The target was a DUF1311 domain-containing protein from Pseudomonas. Its binding site lay across helices, where hydrophobic side chains sat among polar and charged ones, many of them lysines and arginines.

Target sequence: MNITKKALIFLLPATLWSIASDAYALDCENIIASAQIDACAKSKKESTDKTLNEIYKKLIIRIKEQYAPDPEMGERYLSKLKNSQRAWITLRDANCELESFLADPSSPAHETLTNNCITKMSRERSAYLDQTQP

The starting binder, an antibody Fv: VH: QITLKESGPTLVKPTQTLTLTCTFSGFSSYLLMPDDSWIRQPPGKALEWLASIEIDDSKNYNPSLKSRLTVTKDTSKNQVVLTMTNMDPVDTATYYCAREQLDILQYWGQGTLVTVSS VL: DIQMTQSPSSLSTSVGDRVTITCRASQDISDELAWYQQKPGKAPKLLIYDASNLQSGVASRFSGSGSGTDFTFTISSLQPEDVATYFCQQSSKNTYTFGQGTKLEIK

The predicted pose of the binder on its target:
Amino acid sequence: MNITKKALIFLLPATLWSIASDAYALDCENIIASAQIDACAKSKKESTDKTLNEIYKKLIIRIKEQYAPDPEMGERYLSKLKNSQRAWITLRDANCELESFLADPSSPAHETLTNNCITKMSRERSAYLDQTQP
Amino acid sequence: QITLKESGPTLVKPTQTLTLTCTFSGFSSYLLMPDDSWIRQPPGKALEWLASIEIDDSKNYNPSLKSRLTVTKDTSKNQVVLTMTNMDPVDTATYYCAREQLDILQYWGQGTLVTVSS
Amino acid sequence: DIQMTQSPSSLSTSVGDRVTITCRASQDISDELAWYQQKPGKAPKLLIYDASNLQSGVASRFSGSGSGTDFTFTISSLQPEDVATYFCQQSSKNTYTFGQGTKLEIK
């Protein structure tokens, strides 16, 4: 039965707004179907990629601030950081090929294994970059 | 499938300001550590880099054109915008946007020919 | 400001021949050099990055070498589909500079 439900707005003091549509949100806390497993793995990979980008951006800013008195040294450090990130991406992709090796490359299972691997490695890399003292 | 698409006017009169938009599509939602560039190529001539914008919003400009160029980005729209002031017939070229992801892949748009004439 | 000088400006040779194109940088750019192929009416396509690394999906007949100021691009056995203009590009010091290009044709 295809029924669109409209959510009712519960008002707080001094605030009025409305929710006009029902949406079936991805519920990664209550997975009951294989399609949810695959969608949740993709969603988590995308979230951890976003986090990694923010940590890398903040690290660049912190390096530029710390090396402001010696900008040439700062640029050399940033060049090495870029090379380190290139090497890490190469390692990530190679490792995630190992973790997805037994799954059919065209299958949802292969993509999910890859996304789970990327999520794990990106979290570890984010922690490393967050702790970096240039 | 990753696609870059340049959009904007194809004909501009001398002294006018050119605004070009590069729209990125087909990336997974969060491409890692992208830097984006604008490059132009006059017909039959070499490529000329114009500007780049980095993940931390640092901007780099071709020194010979710096006073005429502005690059900005809107990550919510997956867009990078180039503005070039005081266009002249010598600025007639194909304008490309490009993206670098830490030497994994270099992505280029198809380019847009911009003609500057009266 | 780093200038890239590319040689030769044009080259006409036969299918199966070995092709060599060189770039010289006006100052040391380490290995921060890329090679591109551009076919008429198309955007450039990256072939080689960091002087010697073959881009994914690029045929193994393409190779690059060099460091510092002198760089070489090689096609080991020219194929008909390799007719194009080839460019080197440096990315040192937060700017890009392109060579003027080498137009490659088949006799």
């Amino acid at each position: 039965m295809n029924i669109t439900k409209k959510a009712l707005i519960f008002l707080l003091p001094a605030t009025l707004w409305s929710i006009a549509s029902d949406a079936y949100a991805l519920d990664c806390e209550n997975i009951i179907a294989s399609a949810q497993i695959d969608a949740c793995a993709k969603s988590k990979k995308e979230s951890t990629d976003k986090t990694l980008n923010e940590i890398y951006k903040k690290l660049i800013i912190r390096i530029k601030e710390q090396y402001a008195p010696d900008p040439e040294m700062g640029e050399r450090y940033l060049s090495k950081l870029k090379n380190s990130q290139r090497a890490w991406i190469t390692l990530r992709d190679a490792n995630c090929e190992l973790e997805s090796f037994l799954a059919d490359p065209s299958s949802p299972a292969h993509e999910t294994l890859t996304n789970n691997c990327i999520t794990k490695m990106s979290r570890e890399r984010s922690a490393y970059l967050d702790q970096t003292q240039p | 499938q990753i696609t870059l698409k340049e959009s904007g006017p194809t004909l501009v009169k001398p002294t006018q300001t050119l605004t070009l938009t590069c729209t990125f599509s087909g990336f997974s939602s969060y491409l890692l550590m992208p830097d984006d560039s604008w490059i132009r190529q006059p017909p039959g001539k070499a490529l000329e880099w114009l500007a780049s914008i980095e993940i931390d919003d640092s901007k780099n400009y071709n020194p010979s054109l710096k006073s005429r160029l502005t690059v900005t980005k809107d990550t919510s729209k997956n867009q990078v915008v180039l503005t070039m002031t005081n266009m002249d017939p010598v600025d007639t070229a194909t304008y490309y946007c490009a993206r670098e992801q830490l030497d994994i892949l270099q992505y280029w748009g198809q380019g847009t020919l911009v003609t500057v004439s009266s | 400001d780093i200038q890239m000088t590319q040689s030769p400006s044009s080259l006409s040779t036969s299918v199966g021949d070995r092709v060599t194109i060189t770039c010289r940088a006006s100052q040391d750019i380490s290995d921060e050099l890329a090679w591109y192929q551009q076919k008429p009416g198309k955007a450039p396509k990256l072939l080689i990055y960091d002087a010697s690394n073959l881009q994914s999906g690029v045929a193994s007949r393409f190779s690059g070498s060099g460091s510092g100021t002198d760089f070489t691009f090689t096609i080991s056995s020219l194929q008909p589909e390799d007719v194009a203009t080839y460019f080197c590009q440096q990315s040192s010091k937060n700017t890009y500079t392109f060579g003027q290009g080498t137009k490659l044709e088949i006799k």

Binder residues carry the prefix H: or L: for the heavy or light chain, and target residues have none. Numbering runs sequentially along each chain and follows no antibody scheme. Every structure and every gain, loss or neutral effect described here was computed, not measured.

Each variant was made from, and compared with, the best design so far, called the template. In the starting template, H:Leu32 and H:Met33 of CDR-H1 lay against Leu52 and its neighbours, CDR-H2 reached Ile60 and Lys64, and H:Leu102 of CDR-H3 rested on Lys82, Gln85 and Arg86.

With H:Ser29→Tyr and H:Leu32→Lys applied, predicted binding was greatly reduced. H:Ser29 had only grazed Glu46, whereas H:Leu32 had fitted against Asp49, Leu52 and Ile89. The variant could not be placed reliably on the target. A charge in the leucine's partly hydrophobic niche was a plausible cause, although the tyrosine may have contributed.

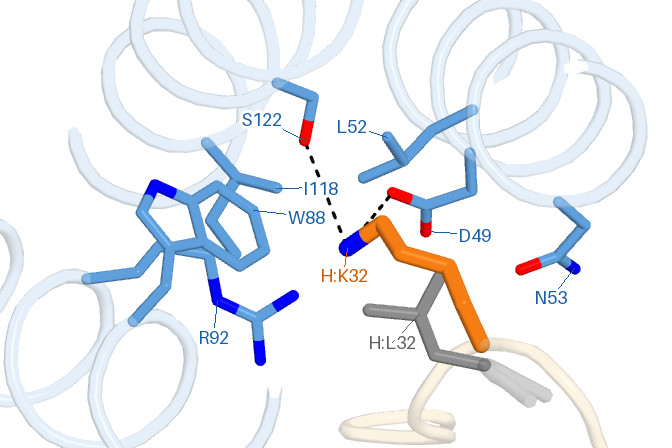
H:Leu32→Lys near Asp49, Leu52 and Trp88, with the old side chain gray, the new one orange and target residues blue. Only one of the repeated predictions is pictured each time, with dashes for its possible hydrogen bonds; the text goes by what most predictions agree on, which may be fewer bonds.

The H:Leu102→Glu variant showed far poorer predicted binding and gave no dependable pose. An acid might have seemed a good partner for Lys82 and Arg86, but these side chains have long hydrocarbon stems. The leucine probably used that nonpolar surface, where a carboxylate would be costly to bury.

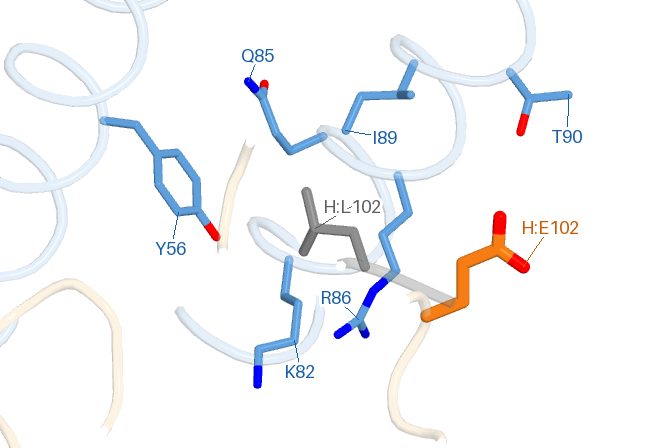
H:Leu102→Glu beside Lys82, Gln85 and Arg86.

Where H:Ser29→Tyr, H:Leu32→Arg and H:Met33→Val were made, computed affinity fell steeply. H:Met33 had reached Leu52, Tyr56 and Gln85, a span that valine was unlikely to cover, and arginine put a charge in place of the adjacent leucine. The new pose was too uncertain to interpret, and no single replacement could be blamed.

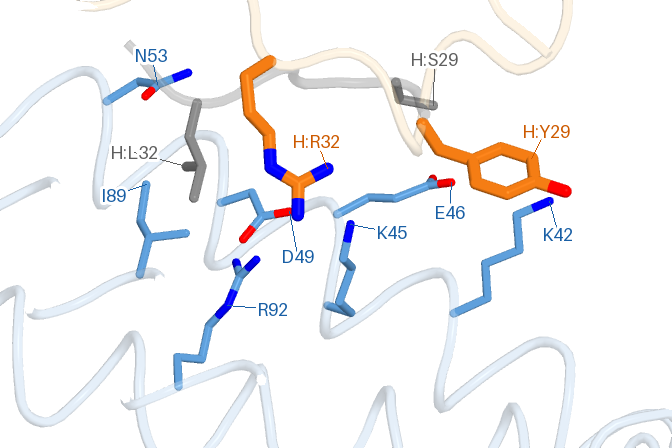
H:Leu32→Arg and H:Ser29→Tyr, laid onto the template's pose, near Glu46, Asp49 and Ile89.

With H:Leu32→Thr and H:Asp103→Trp applied, binding was predicted to be reduced. Threonine kept the contact with Ile89 and formed hydrogen bonds to Asp49 and Arg92, but gave up Leu52. Tryptophan leaned on Arg86, which the aspartate had scarcely reached. The new contacts apparently did not repay the loss of the leucine, of the acid near a basic surface, or of both.

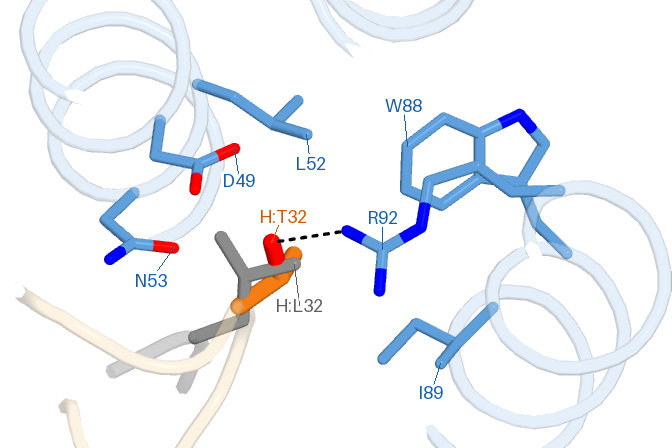
H:Leu32→Thr among Asp49, Leu52, Ile89 and Arg92.

The variant combining H:Asp35→Tyr and H:Leu102→Gln showed much poorer modelled binding. H:Asp35 had made no lasting contact with the target, and no trustworthy pose emerged for the new residues. The result was consistent with a need for a nonpolar side chain at H:102, though the tyrosine could also have disturbed the binder itself.

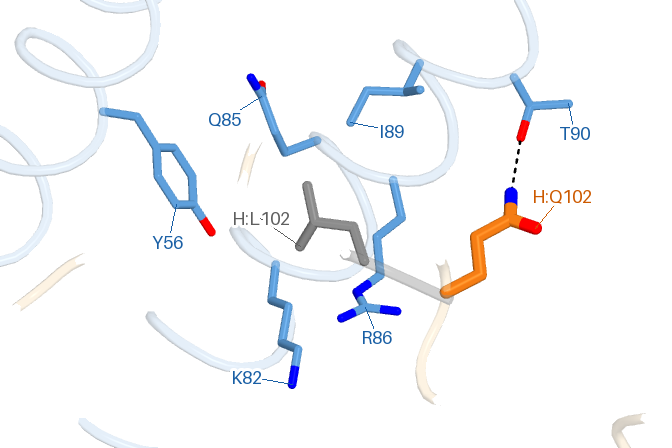
H:Leu102→Gln beside Lys82, Gln85 and Arg86.

Where H:Tyr30→His and H:Leu32→Lys were made, predicted affinity dropped sharply. H:Tyr30 had lain along Glu46 and Lys50, but the variant's contacts could not be established. Every variant with a positive charge at H:32 had now fared badly, which cast suspicion on that charge, although it was never tested alone.

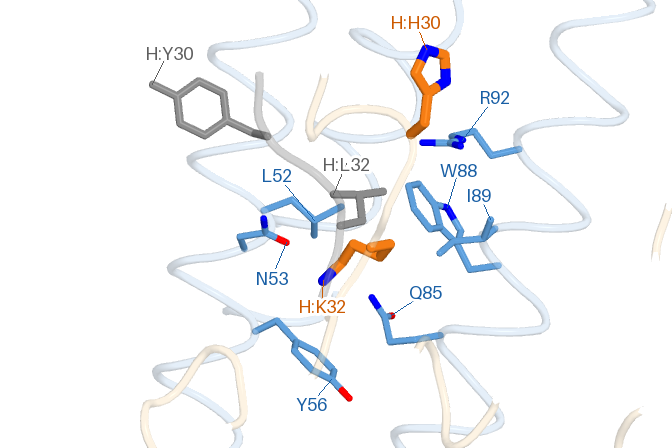
H:Leu32→Lys and H:Tyr30→His, laid onto the template's pose, with Leu52, Asn53, Trp88 and Ile89.

With H:Met33→Phe applied, predicted binding was greatly enhanced. Phenylalanine kept the methionine's contacts with Leu52, Tyr56 and Gln85 and its backbone hydrogen bond to Asn53, while also reaching Trp88 and Ile89. Elsewhere, H:Leu32 lost touch with Ile89 and H:Asp56 met Ile61. The broad, rigid ring probably filled this largely hydrophobic pocket more completely than a slender, flexible chain. This variant became the template.

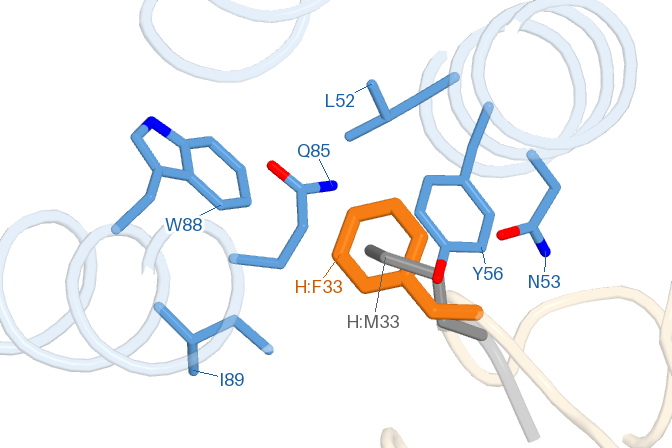
H:Met33→Phe among Leu52, Tyr56, Gln85, Trp88 and Ile89.

The variant carrying H:Phe33→Met and H:Gln101→Glu showed far poorer computed binding. Methionine lacked the ring's contacts with Leu52, Trp88 and Ile89, although H:Leu32 regained Ile89. The glutamate lost the glutamine's faint contact with Ile89. An underfilled pocket seemed the likelier cause, but this pairing could not separate the effects.

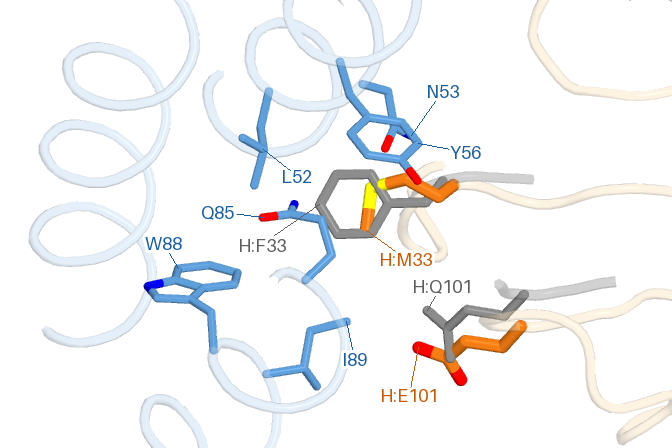
H:Phe33→Met and H:Gln101→Glu near Leu52, Tyr56, Trp88 and Ile89.

Where H:Phe33→Tyr and H:Ile55→Tyr were made, expected affinity fell a long way. H:Tyr33 formed a hydrogen bond to Gln85 but lost Leu52 and Trp88, and H:Tyr55 lacked the isoleucine's contact with Tyr56. The binder shifted, gaining backbone hydrogen bonds to Lys45 and Arg92 while losing the one from H:Leu31 to Asn53. Either the added hydroxyl at H:33 or the bulk at H:55 could have displaced it.

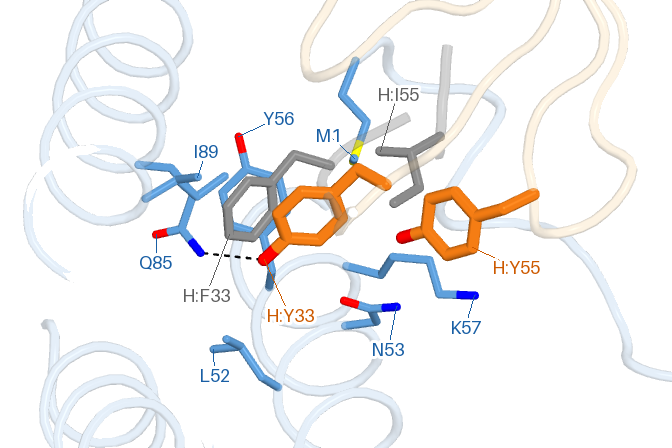
H:Phe33→Tyr and H:Ile55→Tyr near Asn53, Tyr56, Lys57 and Gln85.

With H:Leu31→Phe and L:Glu32→Asp applied, modelled binding was enhanced. H:Phe31 simply retained the backbone hydrogen bond to Asn53, whereas the shorter L:Asp32 formed a hydrogen bond to Ser79, which the glutamate had only brushed. Contacts also appeared between H:Tyr30 and Asp49, H:Gln101 and Ile89, and H:Leu102 and Tyr56. These suggested a closer overall fit, to which either replacement might have contributed. Both entered the template.

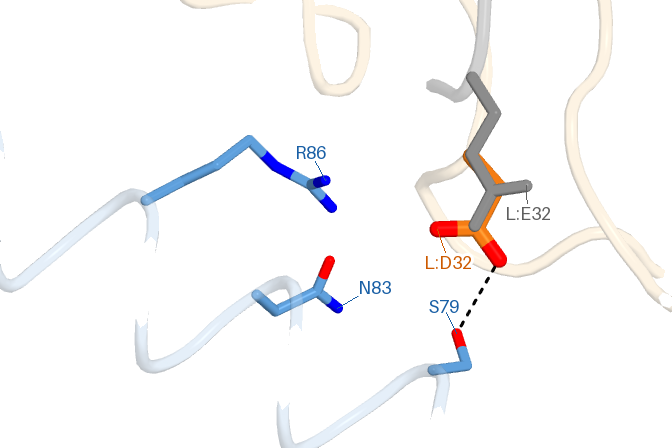
L:Glu32→Asp beside Ser79, Asn83 and Arg86.

The H:Tyr30→Ser variant showed essentially unchanged predicted binding. The tyrosine had rested against Asp49 and Lys50, while serine instead touched Lys45 and formed a hydrogen bond to it. This charged part of the site appeared to accept a small polar group as readily as a ring. The template kept its tyrosine.

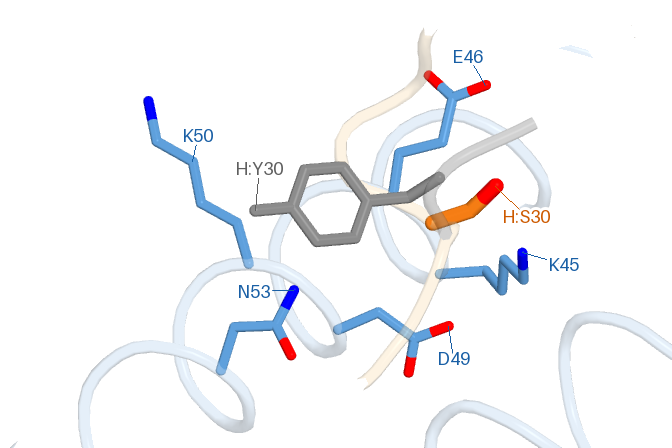
H:Tyr30→Ser near Lys45, Asp49 and Lys50.

Where H:Phe33→Tyr and H:Leu102→Ile were made, computed affinity declined severely. Tyrosine again gained a hydrogen bond to Gln85 and lost Trp88. Isoleucine held on to Lys82, Gln85 and Arg86 but not Tyr56. Both variants containing H:Tyr33 thus suggested that a hydroxyl suited the pocket poorly, though neither isolated it.

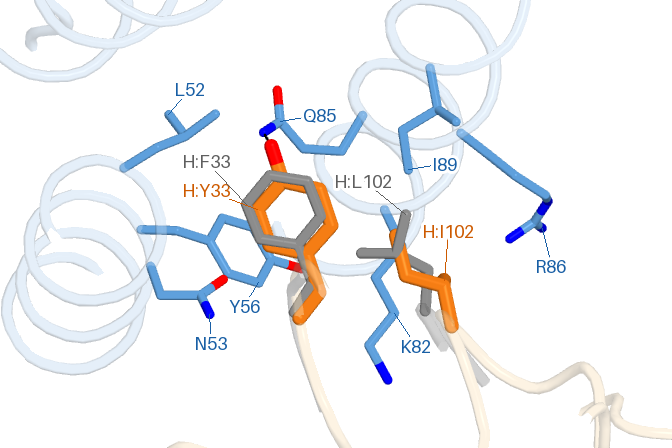
H:Phe33→Tyr and H:Leu102→Ile with Leu52, Tyr56, Lys82, Gln85 and Arg86.

With H:Phe33→Met applied alone, predicted binding was greatly reduced. Methionine preserved the backbone hydrogen bond to Asn53 and touched Tyr56, Gln85 and Ile89, but not Leu52 or Trp88. This reversal isolated the value of the ring in the newer template and supported the inference that the pocket needed filling.

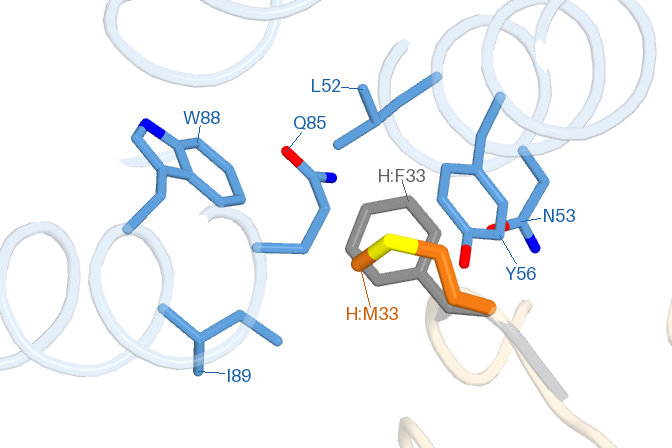
H:Phe33→Met among Leu52, Tyr56, Gln85, Trp88 and Ile89.

The L:Asp50→Gly variant showed about the same modelled binding. The aspartate had lain against Arg86 in a salt bridge, and glycine made no lasting contact. An ion pair can contribute little when its attraction barely offsets the cost of shedding water, which may have been the case here. The aspartate stayed in the template.

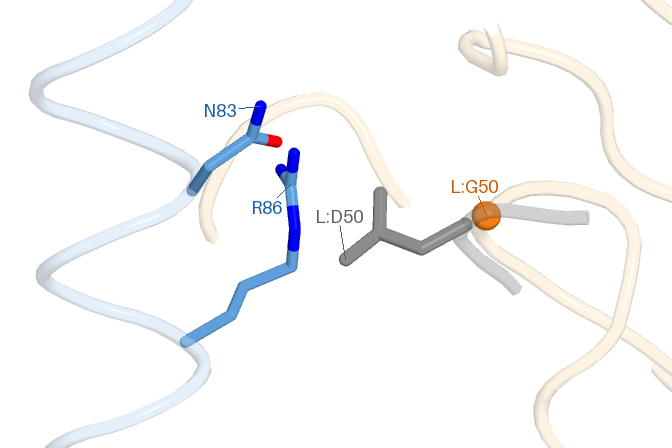
L:Asp50→Gly beside Asn83 and Arg86.

Where H:Tyr30→Ser, L:Ser92→Tyr and L:Asn94→Lys were made, predicted affinity climbed. L:Ser92 had lacked a steady partner, but the tyrosine lay against Arg76 and engaged it through both backbone and side-chain hydrogen bonds. H:Ser30 touched Glu46 and Asp49, and H:Ser29 gained a hydrogen bond to Lys50. L:Lys94, replacing an asparagine that had skimmed Glu75, sat near the like charge of Lys82. The hold on Arg76 was a plausible source of the gain, but was not tested separately. All three replacements passed into the template.

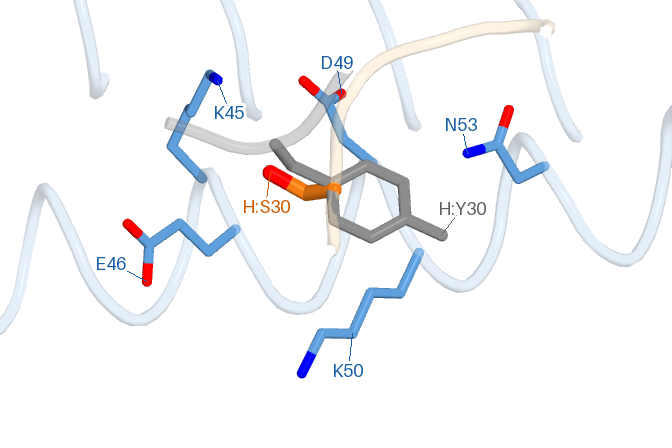
H:Tyr30→Ser near Glu46, Asp49 and Lys50.

With H:Leu32→Ile and H:Phe33→Arg applied, computed binding was much reduced. Arginine lay against Tyr56 and Ile60, abandoning Leu52, Gln85, Trp88 and Ile89, which the isoleucine now touched while losing Asp49. The binder moved, and H:Glu54 exchanged its salt bridge with Lys64 for one with Lys57. The charged side chain presumably avoided the pocket, and the neighbouring isoleucine could not substitute for the ring.

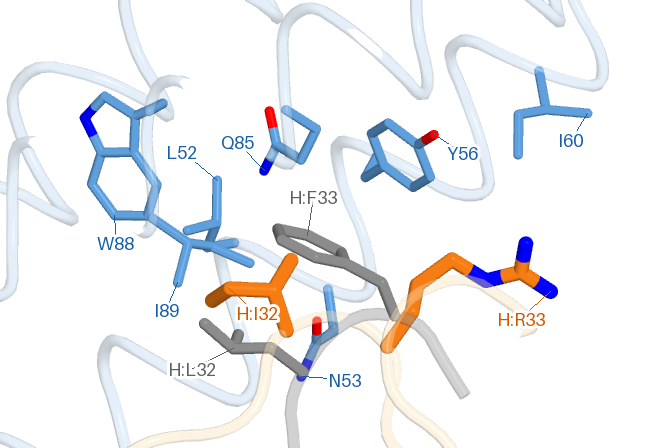
H:Leu32→Ile and H:Phe33→Arg with Leu52, Tyr56, Ile60 and Trp88.

The H:Leu102→Ile variant showed poorer predicted binding and was not kept. Isoleucine retained the contacts with Lys82, Gln85 and Arg86, including a backbone hydrogen bond to Arg86, and added Tyr56. Elsewhere, H:Gln101 regained Ile89, while L:Tyr92 no longer packed against Arg76. The local contacts did not explain the decline, though branching closer to the backbone may have altered how the loop sat.

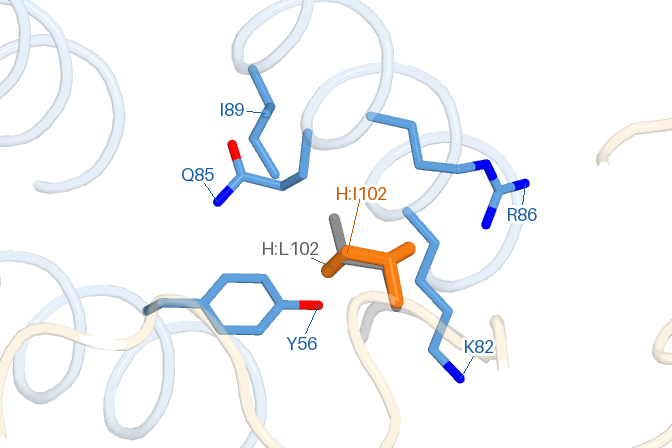
H:Leu102→Ile beside Tyr56, Lys82, Gln85 and Arg86.

The best design overall therefore carried H:Tyr30→Ser, H:Leu31→Phe, H:Met33→Phe, L:Glu32→Asp, L:Ser92→Tyr and L:Asn94→Lys. It was predicted to bind far better than the starting Fv, and its interface was modelled with confidence.

Final sequence: VH: QITLKESGPTLVKPTQTLTLTCTFSGFSSSFLFPDDSWIRQPPGKALEWLASIEIDDSKNYNPSLKSRLTVTKDTSKNQVVLTMTNMDPVDTATYYCAREQLDILQYWGQGTLVTVSS VL: DIQMTQSPSSLSTSVGDRVTITCRASQDISDDLAWYQQKPGKAPKLLIYDASNLQSGVASRFSGSGSGTDFTFTISSLQPEDVATYFCQQSYKKTYTFGQGTKLEIK

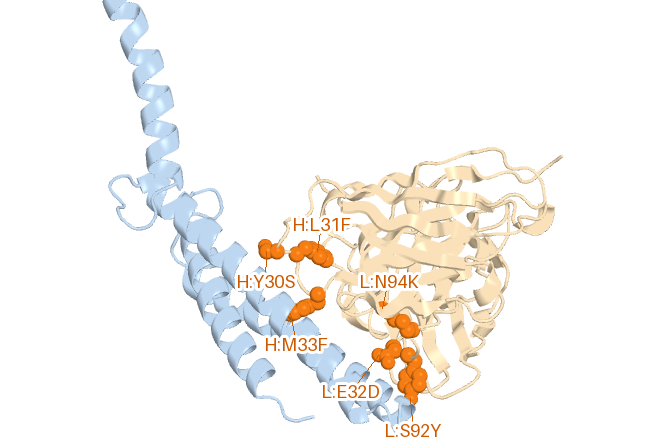
The whole final complex, with the target pale blue, the binder pale orange and the side chains that differ from the start as orange spheres.

For this target, the predictions favored a hydrophobic core with polar contacts around it. Above all, they favored phenylalanine at H:33, in the pocket formed by Leu52, Tyr56, Gln85, Trp88 and Ile89, with the loop's backbone bonded to Asn53. Leucine was preferred at H:102, along Lys82, Gln85 and Arg86, and probably at H:32, which was only ever changed alongside other positions. Around this core, L:Tyr92 against Arg76, L:Asp32 near Ser79 and H:Phe31 belonged to favorable combinations, whereas the ring at H:30 and the salt bridge from L:50 appeared dispensable.

The predictions disfavored methionine at H:33 and glutamate or even isoleucine at H:102. They also went against every combination that put tyrosine, valine or arginine at H:33, glutamine at H:102, or a polar or positively charged residue at H:32. New hydrogen bonds and salt bridges did not rescue variants that gave up nonpolar packing in the core.